# Antibody Fv design against an AMP-binding enzyme C-terminal domain-containing protein

Target, from Chloroflexota, possibly one domain of the protein: MIVSGGENIYPKVIEEVLFKHPAVADAAVIGIPDQEWGEAVKAVVQLHKGASATENELIQHCRGQVGGFELPKSVDFTDTLPRNPSGKVLKRELREPYREGQGRRVAGS

Starting Fv: VH: EVQLQQSGAELVKPGASVKLSCTSSGFPITDSYIQWVKQRPEEGLEWIGRINGYRGTAKYDPKFQGKATITVDTSSNTAYLQLNSLTSEDTALYYCTRHSQENPSKDIYWGQGTLVTVSA VL: DIQMTQSPASLSASVGETVTITCRASGNINNGLSWFQQKQGKSPQLLVYSASKLADGVPSRFSGSGSGTQYSLKINSLQPEDFGTYYCQHYGSVSWTFGGGTKLEIK

Structure prediction before any mutation:
Amino acid sequence: MIVSGGENIYPKVIEEVLFKHPAVADAAVIGIPDQEWGEAVKAVVQLHKGASATENELIQHCRGQVGGFELPKSVDFTDTLPRNPSGKVLKRELREPYREGQGRRVAGS
Amino acid sequence: EVQLQQSGAELVKPGASVKLSCTSSGFPITDSYIQWVKQRPEEGLEWIGRINGYRGTAKYDPKFQGKATITVDTSSNTAYLQLNSLTSEDTALYYCTRHSQENPSKDIYWGQGTLVTVSA
Amino acid sequence: DIQMTQSPASLSASVGETVTITCRASGNINNGLSWFQQKQGKSPQLLVYSASKLADGVPSRFSGSGSGTQYSLKINSLQPEDFGTYYCQHYGSVSWTFGGGTKLEIK
């Protein structure tokens, strides 16, 4: 659950919309620290091999299918999403670069 | 052009209820937060609450829990403020404001205000 | 809930002076703060958002600053049209709380 401006935002709602995009092989939605709103919505997306899509294309794809309050503010691209042996995305690892002092992406992303 | 048109002035008796409206044009209410703000004569602004126009859920200042009910009707692009069990303390100018959901800190519009007068 | 304490409650100044109005939050609000101007008989209007960003059409003599729990609105070279009441508002939490206001009178 992401909290932005006192609103609860549920990553699954946004992830389901992202999976409808034909270039998207996998996706995870996380909250990252935001100065004025507490958290901002970030999508981390793995594209199908050979496919292309831009950050703006994916944000525009979500527009009208989710509320404006839960629209991704940014999209990062990755070759793979970190998962545990049960297949769950390790969202804590995706959030780690942002926890202390607004760090950069985890190496290998 | 983005506009918020509020309903007309109300003269009501103590103990009654009133329902104020705030109709938006130029943007869908589903892209908005609508907040309601109270201003008593010669006093400051008080936040009553807001509604998420997409979700239809409202948040309130604790002082207005039970006094105020905020709703939205997406088909008419209108938000409502209902005030119950009116007293003289409810005599005030009531504003609605719109904050866009994508850019809520910058894209802010105010209605013209609705005066509610509670008089015996 | 975040409480906003605005000071001073009233202020009298001459044209050409520089004035500063402050808001203190009861907890860290991370620049989630706007400043509004309300002229007599009118709806409030946005001056500053995100603590320091000027709204469109606002003269550059207005500026916002601050971080954490302490925020300020500064008006350089005060003009006759600047009289009115100023409010801060915190956003970004459950309640979007206003400060108590500052009435600015021009001599």

The site comprised the target's Ser4 to Tyr10, loop residues Gln35 to Trp37, a stretch from Arg63 to Glu70, and Lys73. At the start, heavy-chain Tyr33 and CDR-H2 gathered around target Glu7 and Phe69, CDR-H3 reached from Trp37 to Arg63, and the light chain met Gln35 to Trp37. Antibody numbering is sequential along each chain.

Nothing was measured in a lab: both the structures and the effects of substitutions were computed. Each step was made on, and compared with, the best design so far, called the baseline.

Step 1. Light-chain Ile29 to Asn ranked higher and became the baseline. In CDR-L1, the isoleucine had only grazed target Glu36, and the asparagine made no lasting contact. Nearby, however, light-chain Asn31 and Gly32 gained backbone-to-backbone hydrogen bonds with target Gln35 and Glu36, respectively. The benefit may have been indirect, through the way the loop settled.

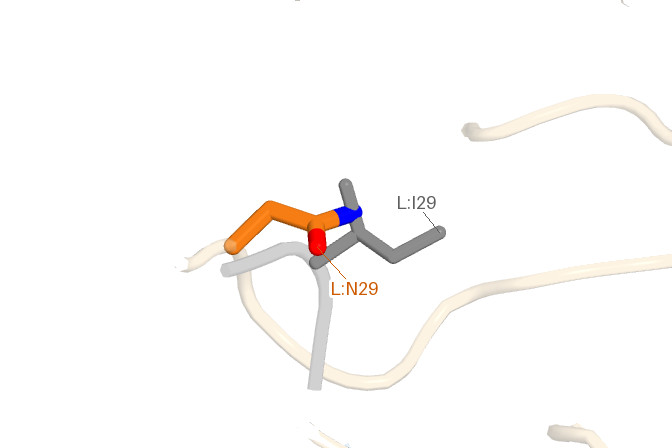
Light-chain Ile29 to Asn, with no target residue close enough to draw; close-ups show old side chains in gray, new ones in orange and target residues in blue. Only one of the repeated predictions is pictured each time, with dashes for its possible hydrogen bonds; a bond that most other predictions lack is treated as absent in the text.

Step 2. Heavy-chain Gly53 to Ala, His99 to Gln and Gln101 to Phe together ranked higher, and all three were carried forward. Position 53 stayed clear of the target, and Gln99 came to brush target Trp37. In CDR-H3, Gln101 had lain against target Gly68 and Phe69 and hydrogen-bonded to their backbone. Phe101 kept the packing, gave up those bonds, and reached target Lys73 through its own backbone. Elsewhere, heavy-chain Tyr33 traded packing on Phe69 for a hydrogen bond to Glu7, heavy-chain Lys59 bonded to the Gly6 backbone, and light-chain Asn31 lost its backbone bond to Gln35. A ring plausibly suited the glycine and aromatic surface, but no substitution could be credited alone.

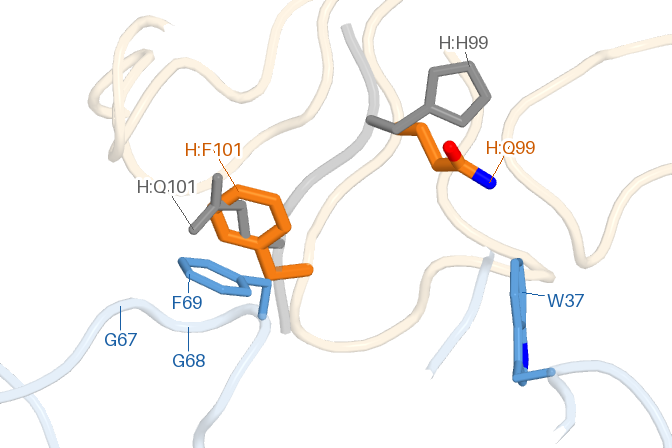
Heavy-chain Gln101 to Phe and His99 to Gln, with target Trp37, Gly67, Gly68 and Phe69.

Step 3. Heavy-chain Pro104 to Arg ranked higher and joined the baseline. The CDR-H3 proline had rested against target Trp37. Arginine preserved that contact and added hydrogen bonds to the side chain and backbone of target Ser4. Its long stem and polar tip probably let it serve both neighbours.

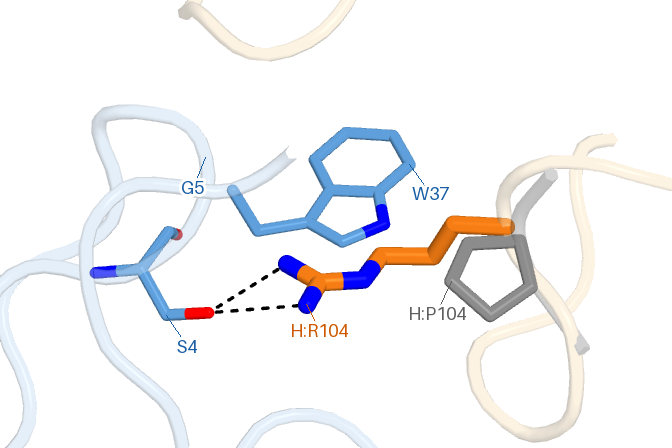
Heavy-chain Pro104 to Arg, with target Ser4, Gly5 and Trp37.

Step 4. Heavy-chain Arg55 to Tyr ranked lower and was dropped. This CDR-H2 arginine had formed a salt bridge with target Glu7, bonded to the Asn8 backbone and lain against Phe69. Tyrosine retained the Phe69 contact and found a hydrogen bond to target Glu70, which apparently did not make up for the lost polar contacts.

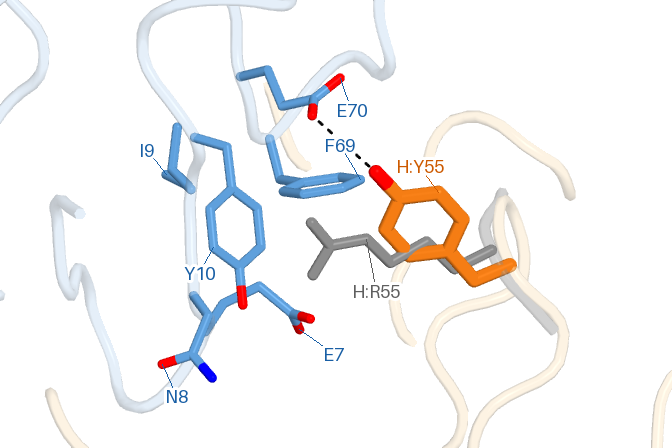
Heavy-chain Arg55 to Tyr, with target Glu7, Asn8, Phe69 and Glu70.

Step 5. Heavy-chain Phe101 to Tyr left the ranking about level, so Phe stayed. Both rings sat against target Gly68 and Phe69, and the added hydroxyl found no target partner. Light-chain Asn30 and Asn31 lost their packing against target Gln35 without evident cost.

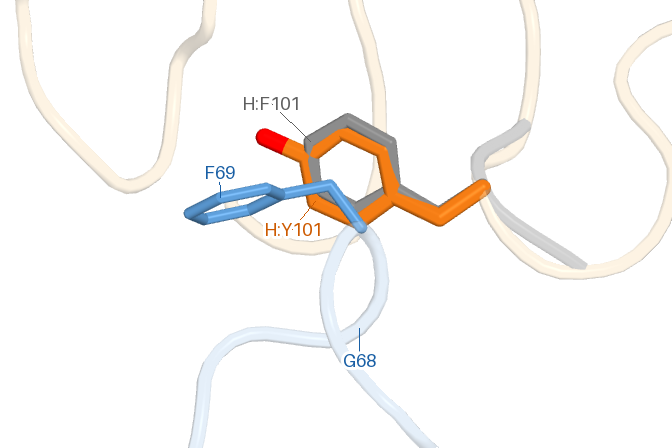
Heavy-chain Phe101 to Tyr, with target Gly68 and Phe69.

Step 6. Heavy-chain Asn52 to Arg, heavy-chain Ser105 to Leu and light-chain Gly92 to Phe ranked far lower as a set and were discarded. The variant could not be placed reliably on the target, so its contacts were unknown. Previously, Asn52 had hydrogen-bonded to target Glu7 and touched Phe69, Ser105 had hydrogen-bonded to Glu36 and Trp37, and Gly92 had skimmed Gly5, Gly6, Glu36 and Trp37. All three replacements were larger, making crowding or lost hydrogen bonds plausible causes.

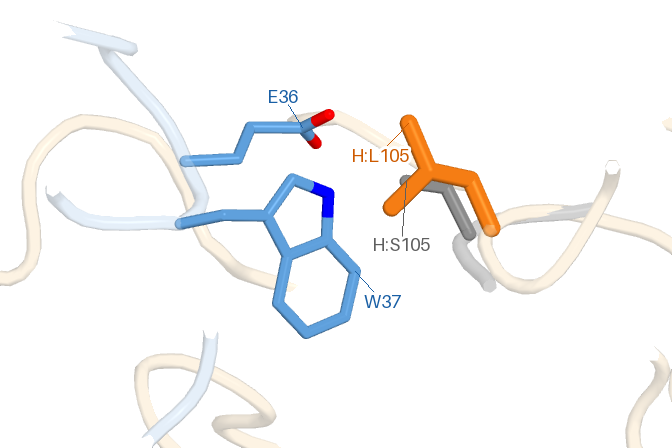
Heavy-chain Ser105 to Leu, with target Glu36 and Trp37, the variant overlaid on the earlier design's pose.

Step 7. Heavy-chain Arg55 to Phe, heavy-chain Ser105 to Leu and light-chain Asn31 to Phe also ranked far lower, and none was kept. Again, no dependable binding pose emerged. Nonpolar side chains could not reproduce Arg55's salt bridge to target Glu7 or Ser105's hydrogen bonds, while Asn31 had only leaned on Gln35. Leu105 was shared with step 6, which made it a suspect, but it was never tested alone.

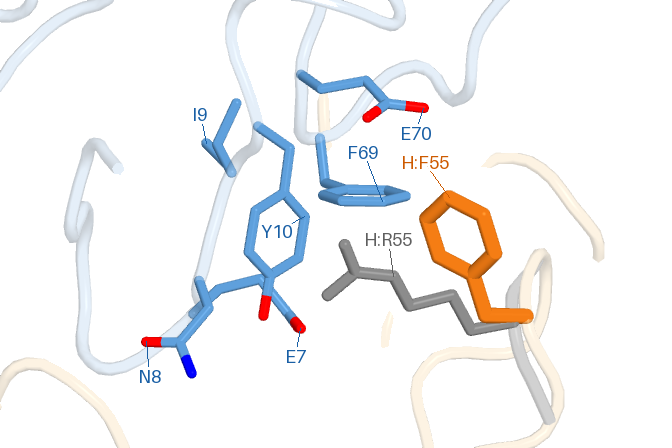
Heavy-chain Arg55 to Phe, with target Glu7, Asn8, Phe69 and Glu70, the variant overlaid on the earlier design's pose.

Step 8. With light-chain Tyr91 to His, the ranking held roughly steady and the baseline stood. Like tyrosine, histidine at this CDR-L3 position hydrogen-bonded to target Glu36 and nestled against Glu36 and Trp37. Either polar ring seemed able to fill the role. A new backbone bond between light-chain Ser93 and target Gly6 brought no clear gain.

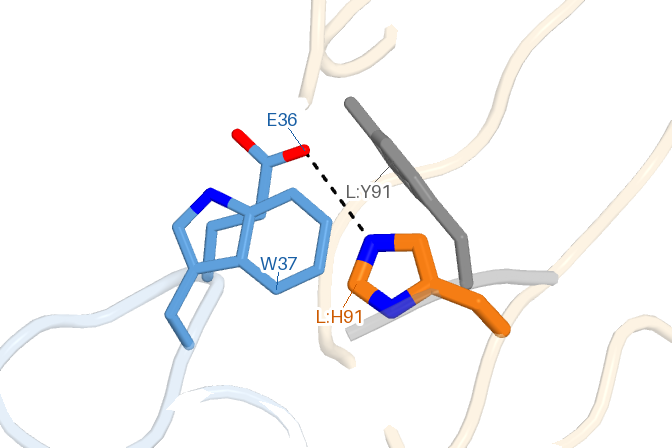
Light-chain Tyr91 to His, with target Glu36 and Trp37.

Step 9. Light-chain Asn31 to Glu ranked about the same and was not adopted. Packing against target Gln35 gave way to glancing contact with Gln35 and Glu36, while the heavy-chain Phe101 backbone picked up a bond to target Lys73. The position seemed peripheral enough to tolerate a negative charge near Glu36.

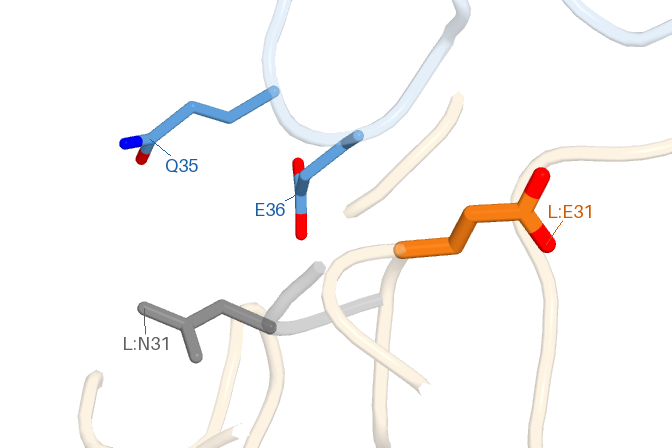
Light-chain Asn31 to Glu, with target Gln35 and Glu36, the old binder overlaid on the new pose.

Step 10. Light-chain Ser93 to Asn made little difference, and Ser remained. Both side chains merely brushed target Gly5 and Gly6, so there was probably little to gain or lose in this polar exchange.

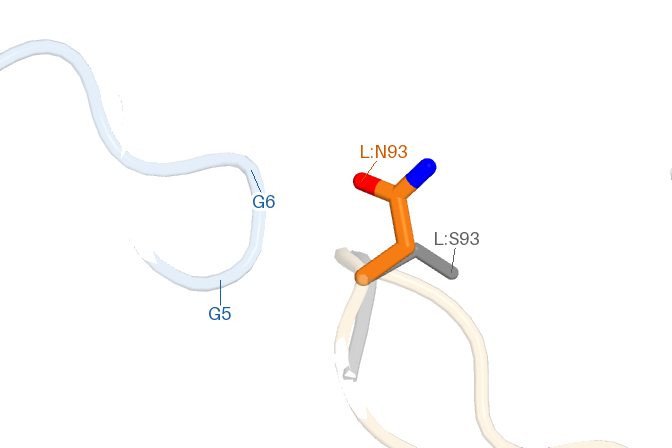
Light-chain Ser93 to Asn, with target Gly5 and Gly6.

Step 11. Heavy-chain Arg104 to Trp ranked far lower and was rejected. Tryptophan lay against target Gly5 and Trp37 but lost arginine's hydrogen bonds to Ser4. Proline had also lacked those bonds, which suggested that packing alone was insufficient to match arginine. The bulky, rigid indole may have added to the penalty.

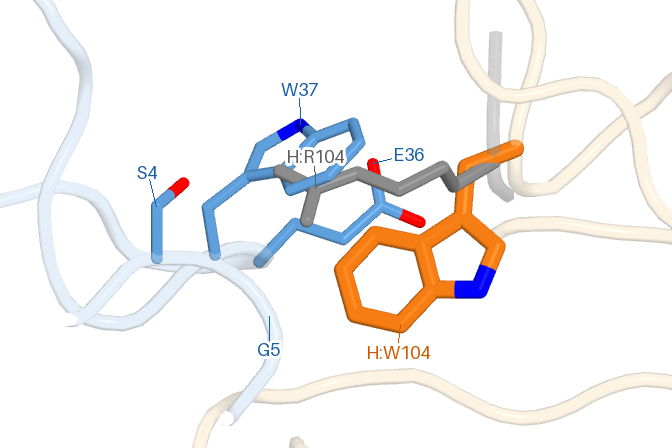
Heavy-chain Arg104 to Trp, with target Ser4, Gly5, Glu36 and Trp37.

Step 12. For light-chain Tyr91 to Phe, the design ranked far lower, so Tyr was retained. Removing the hydroxyl abolished the hydrogen bond to target Glu36, and the ring lost its close fit against Glu36 and Trp37. Heavy-chain Arg104 also left target Ser4 for the Glu36 backbone, and light-chain Asn30 came off Gln35. Since histidine had been tolerated, a hydrogen bond from this ring probably helped organize the surrounding interface.

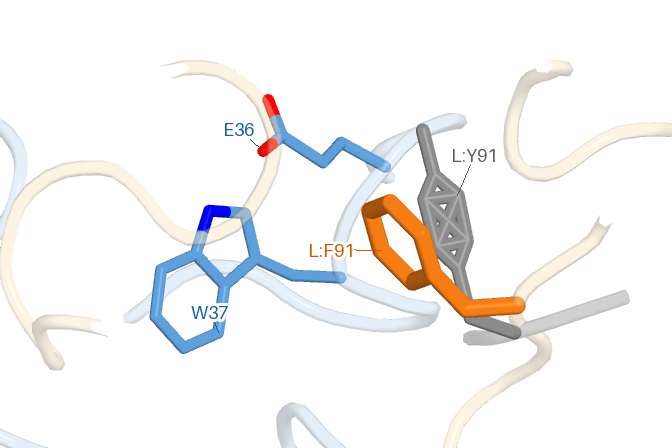
Light-chain Tyr91 to Phe, with target Glu36 and Trp37.

Step 13. Light-chain Gly92 to Ser ranked on a par with the baseline and was set aside. Where glycine had made only faint contact, serine pressed against target Glu36 and Trp37 and bonded to the Glu36 backbone. Light-chain Asn30 lost its contact with Gln35. The contacts did not explain why the closer fit brought no benefit.

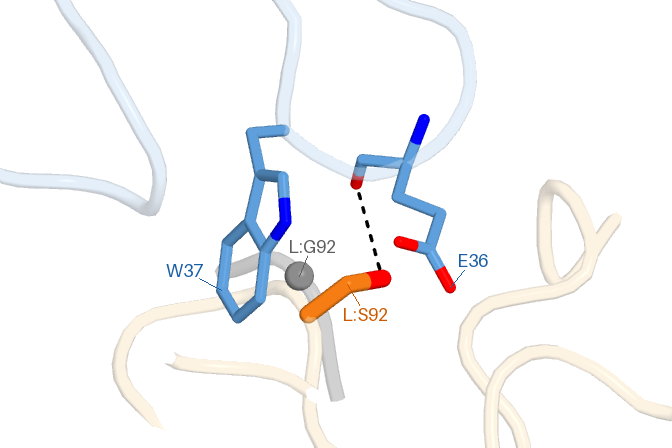
Light-chain Gly92 to Ser, with target Glu36 and Trp37.

Step 14. Light-chain Gly92 to Pro barely moved the ranking, and Gly stayed. Proline settled against target Glu36 and Trp37, and light-chain Val94 gained a backbone bond with Gly5. Meanwhile, heavy-chain Arg50 and Lys59 lost their bonds to the Gly5 and Gly6 backbone, and light-chain Asn30 left Gln35. Gains and losses may have cancelled.

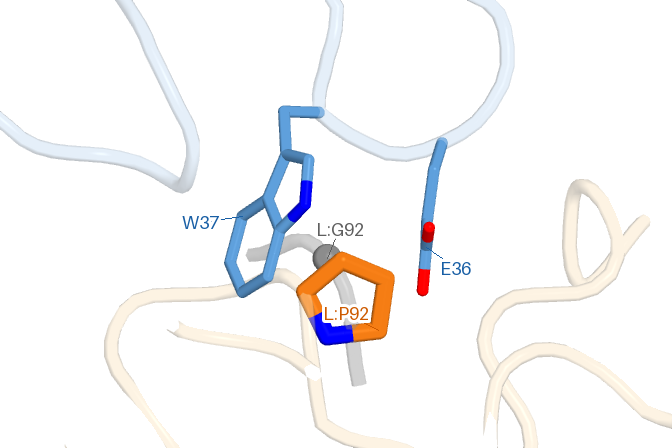
Light-chain Gly92 to Pro, with target Glu36 and Trp37.

Step 15. Heavy-chain Arg55 to Lys ranked about equally, leaving the baseline unchanged. Lysine kept the salt bridge to target Glu7 and the packing against Phe69, but not the bond to Asn8. Heavy-chain Asn52 lost touch with Phe69, and the heavy-chain Phe101 backbone bonded to Lys73. Read alongside step 4, this suggested that positive charge mattered more than the Asn8 bond.

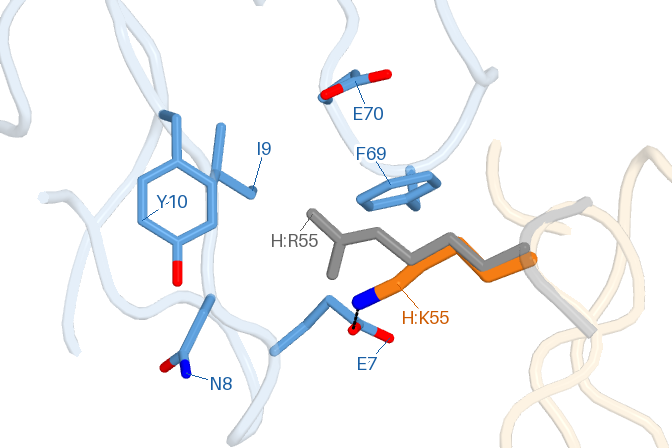
Heavy-chain Arg55 to Lys, with target Glu7, Asn8, Phe69 and Glu70.

The best design was the one reached in step 3, carrying light-chain Ile29 to Asn and heavy-chain Gly53 to Ala, His99 to Gln, Gln101 to Phe and Pro104 to Arg. It ranked far higher than the start, with a confidently predicted interface.

Final Fv: VH: EVQLQQSGAELVKPGASVKLSCTSSGFPITDSYIQWVKQRPEEGLEWIGRINAYRGTAKYDPKFQGKATITVDTSSNTAYLQLNSLTSEDTALYYCTRQSFENRSKDIYWGQGTLVTVSA VL: DIQMTQSPASLSASVGETVTITCRASGNNNNGLSWFQQKQGKSPQLLVYSASKLADGVPSRFSGSGSGTQYSLKINSLQPEDFGTYYCQHYGSVSWTFGGGTKLEIK

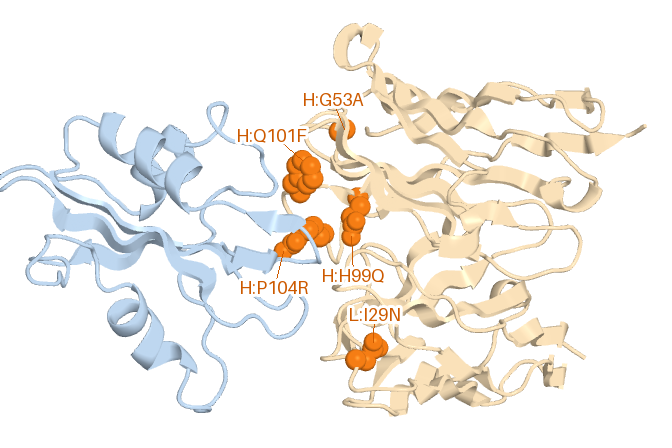
The whole final complex, with the target in pale blue, the binder in pale orange and side chains that differ from the start as orange spheres.

## What the predictions favored

Around target Glu7, the predictions favored positive charge and hydrogen-bond donors: Arg or Lys at heavy-chain 55, accompanied by heavy-chain Arg50, Asn52 and Tyr33. Target Val66 to Phe69 accommodated rings, with Tyr at heavy-chain 54 and Phe or Tyr at 101, while heavy-chain Glu102 paired with target Arg63. Of these positions, only 55 and 101 were varied singly.

Around target Glu36 and Trp37, the preference was for side chains that both packed and hydrogen-bonded: Tyr or His at light-chain 91, and Arg at heavy-chain 104, reaching to target Ser4. Small, polar serines at heavy-chain 105 and light-chain 50 also bonded to Glu36. Asn was favored over Ile at light-chain 29, probably indirectly, and light-chain 31, 92 and 93 tolerated the single substitutions tried.

The predictions argued against Phe at light-chain 91, Trp at heavy-chain 104, Tyr at heavy-chain 55 and both combinations containing heavy-chain Leu105. The pattern to avoid was trading a well-placed salt bridge or hydrogen bond at Glu7, Glu36 or Ser4 for a side chain unable to make it.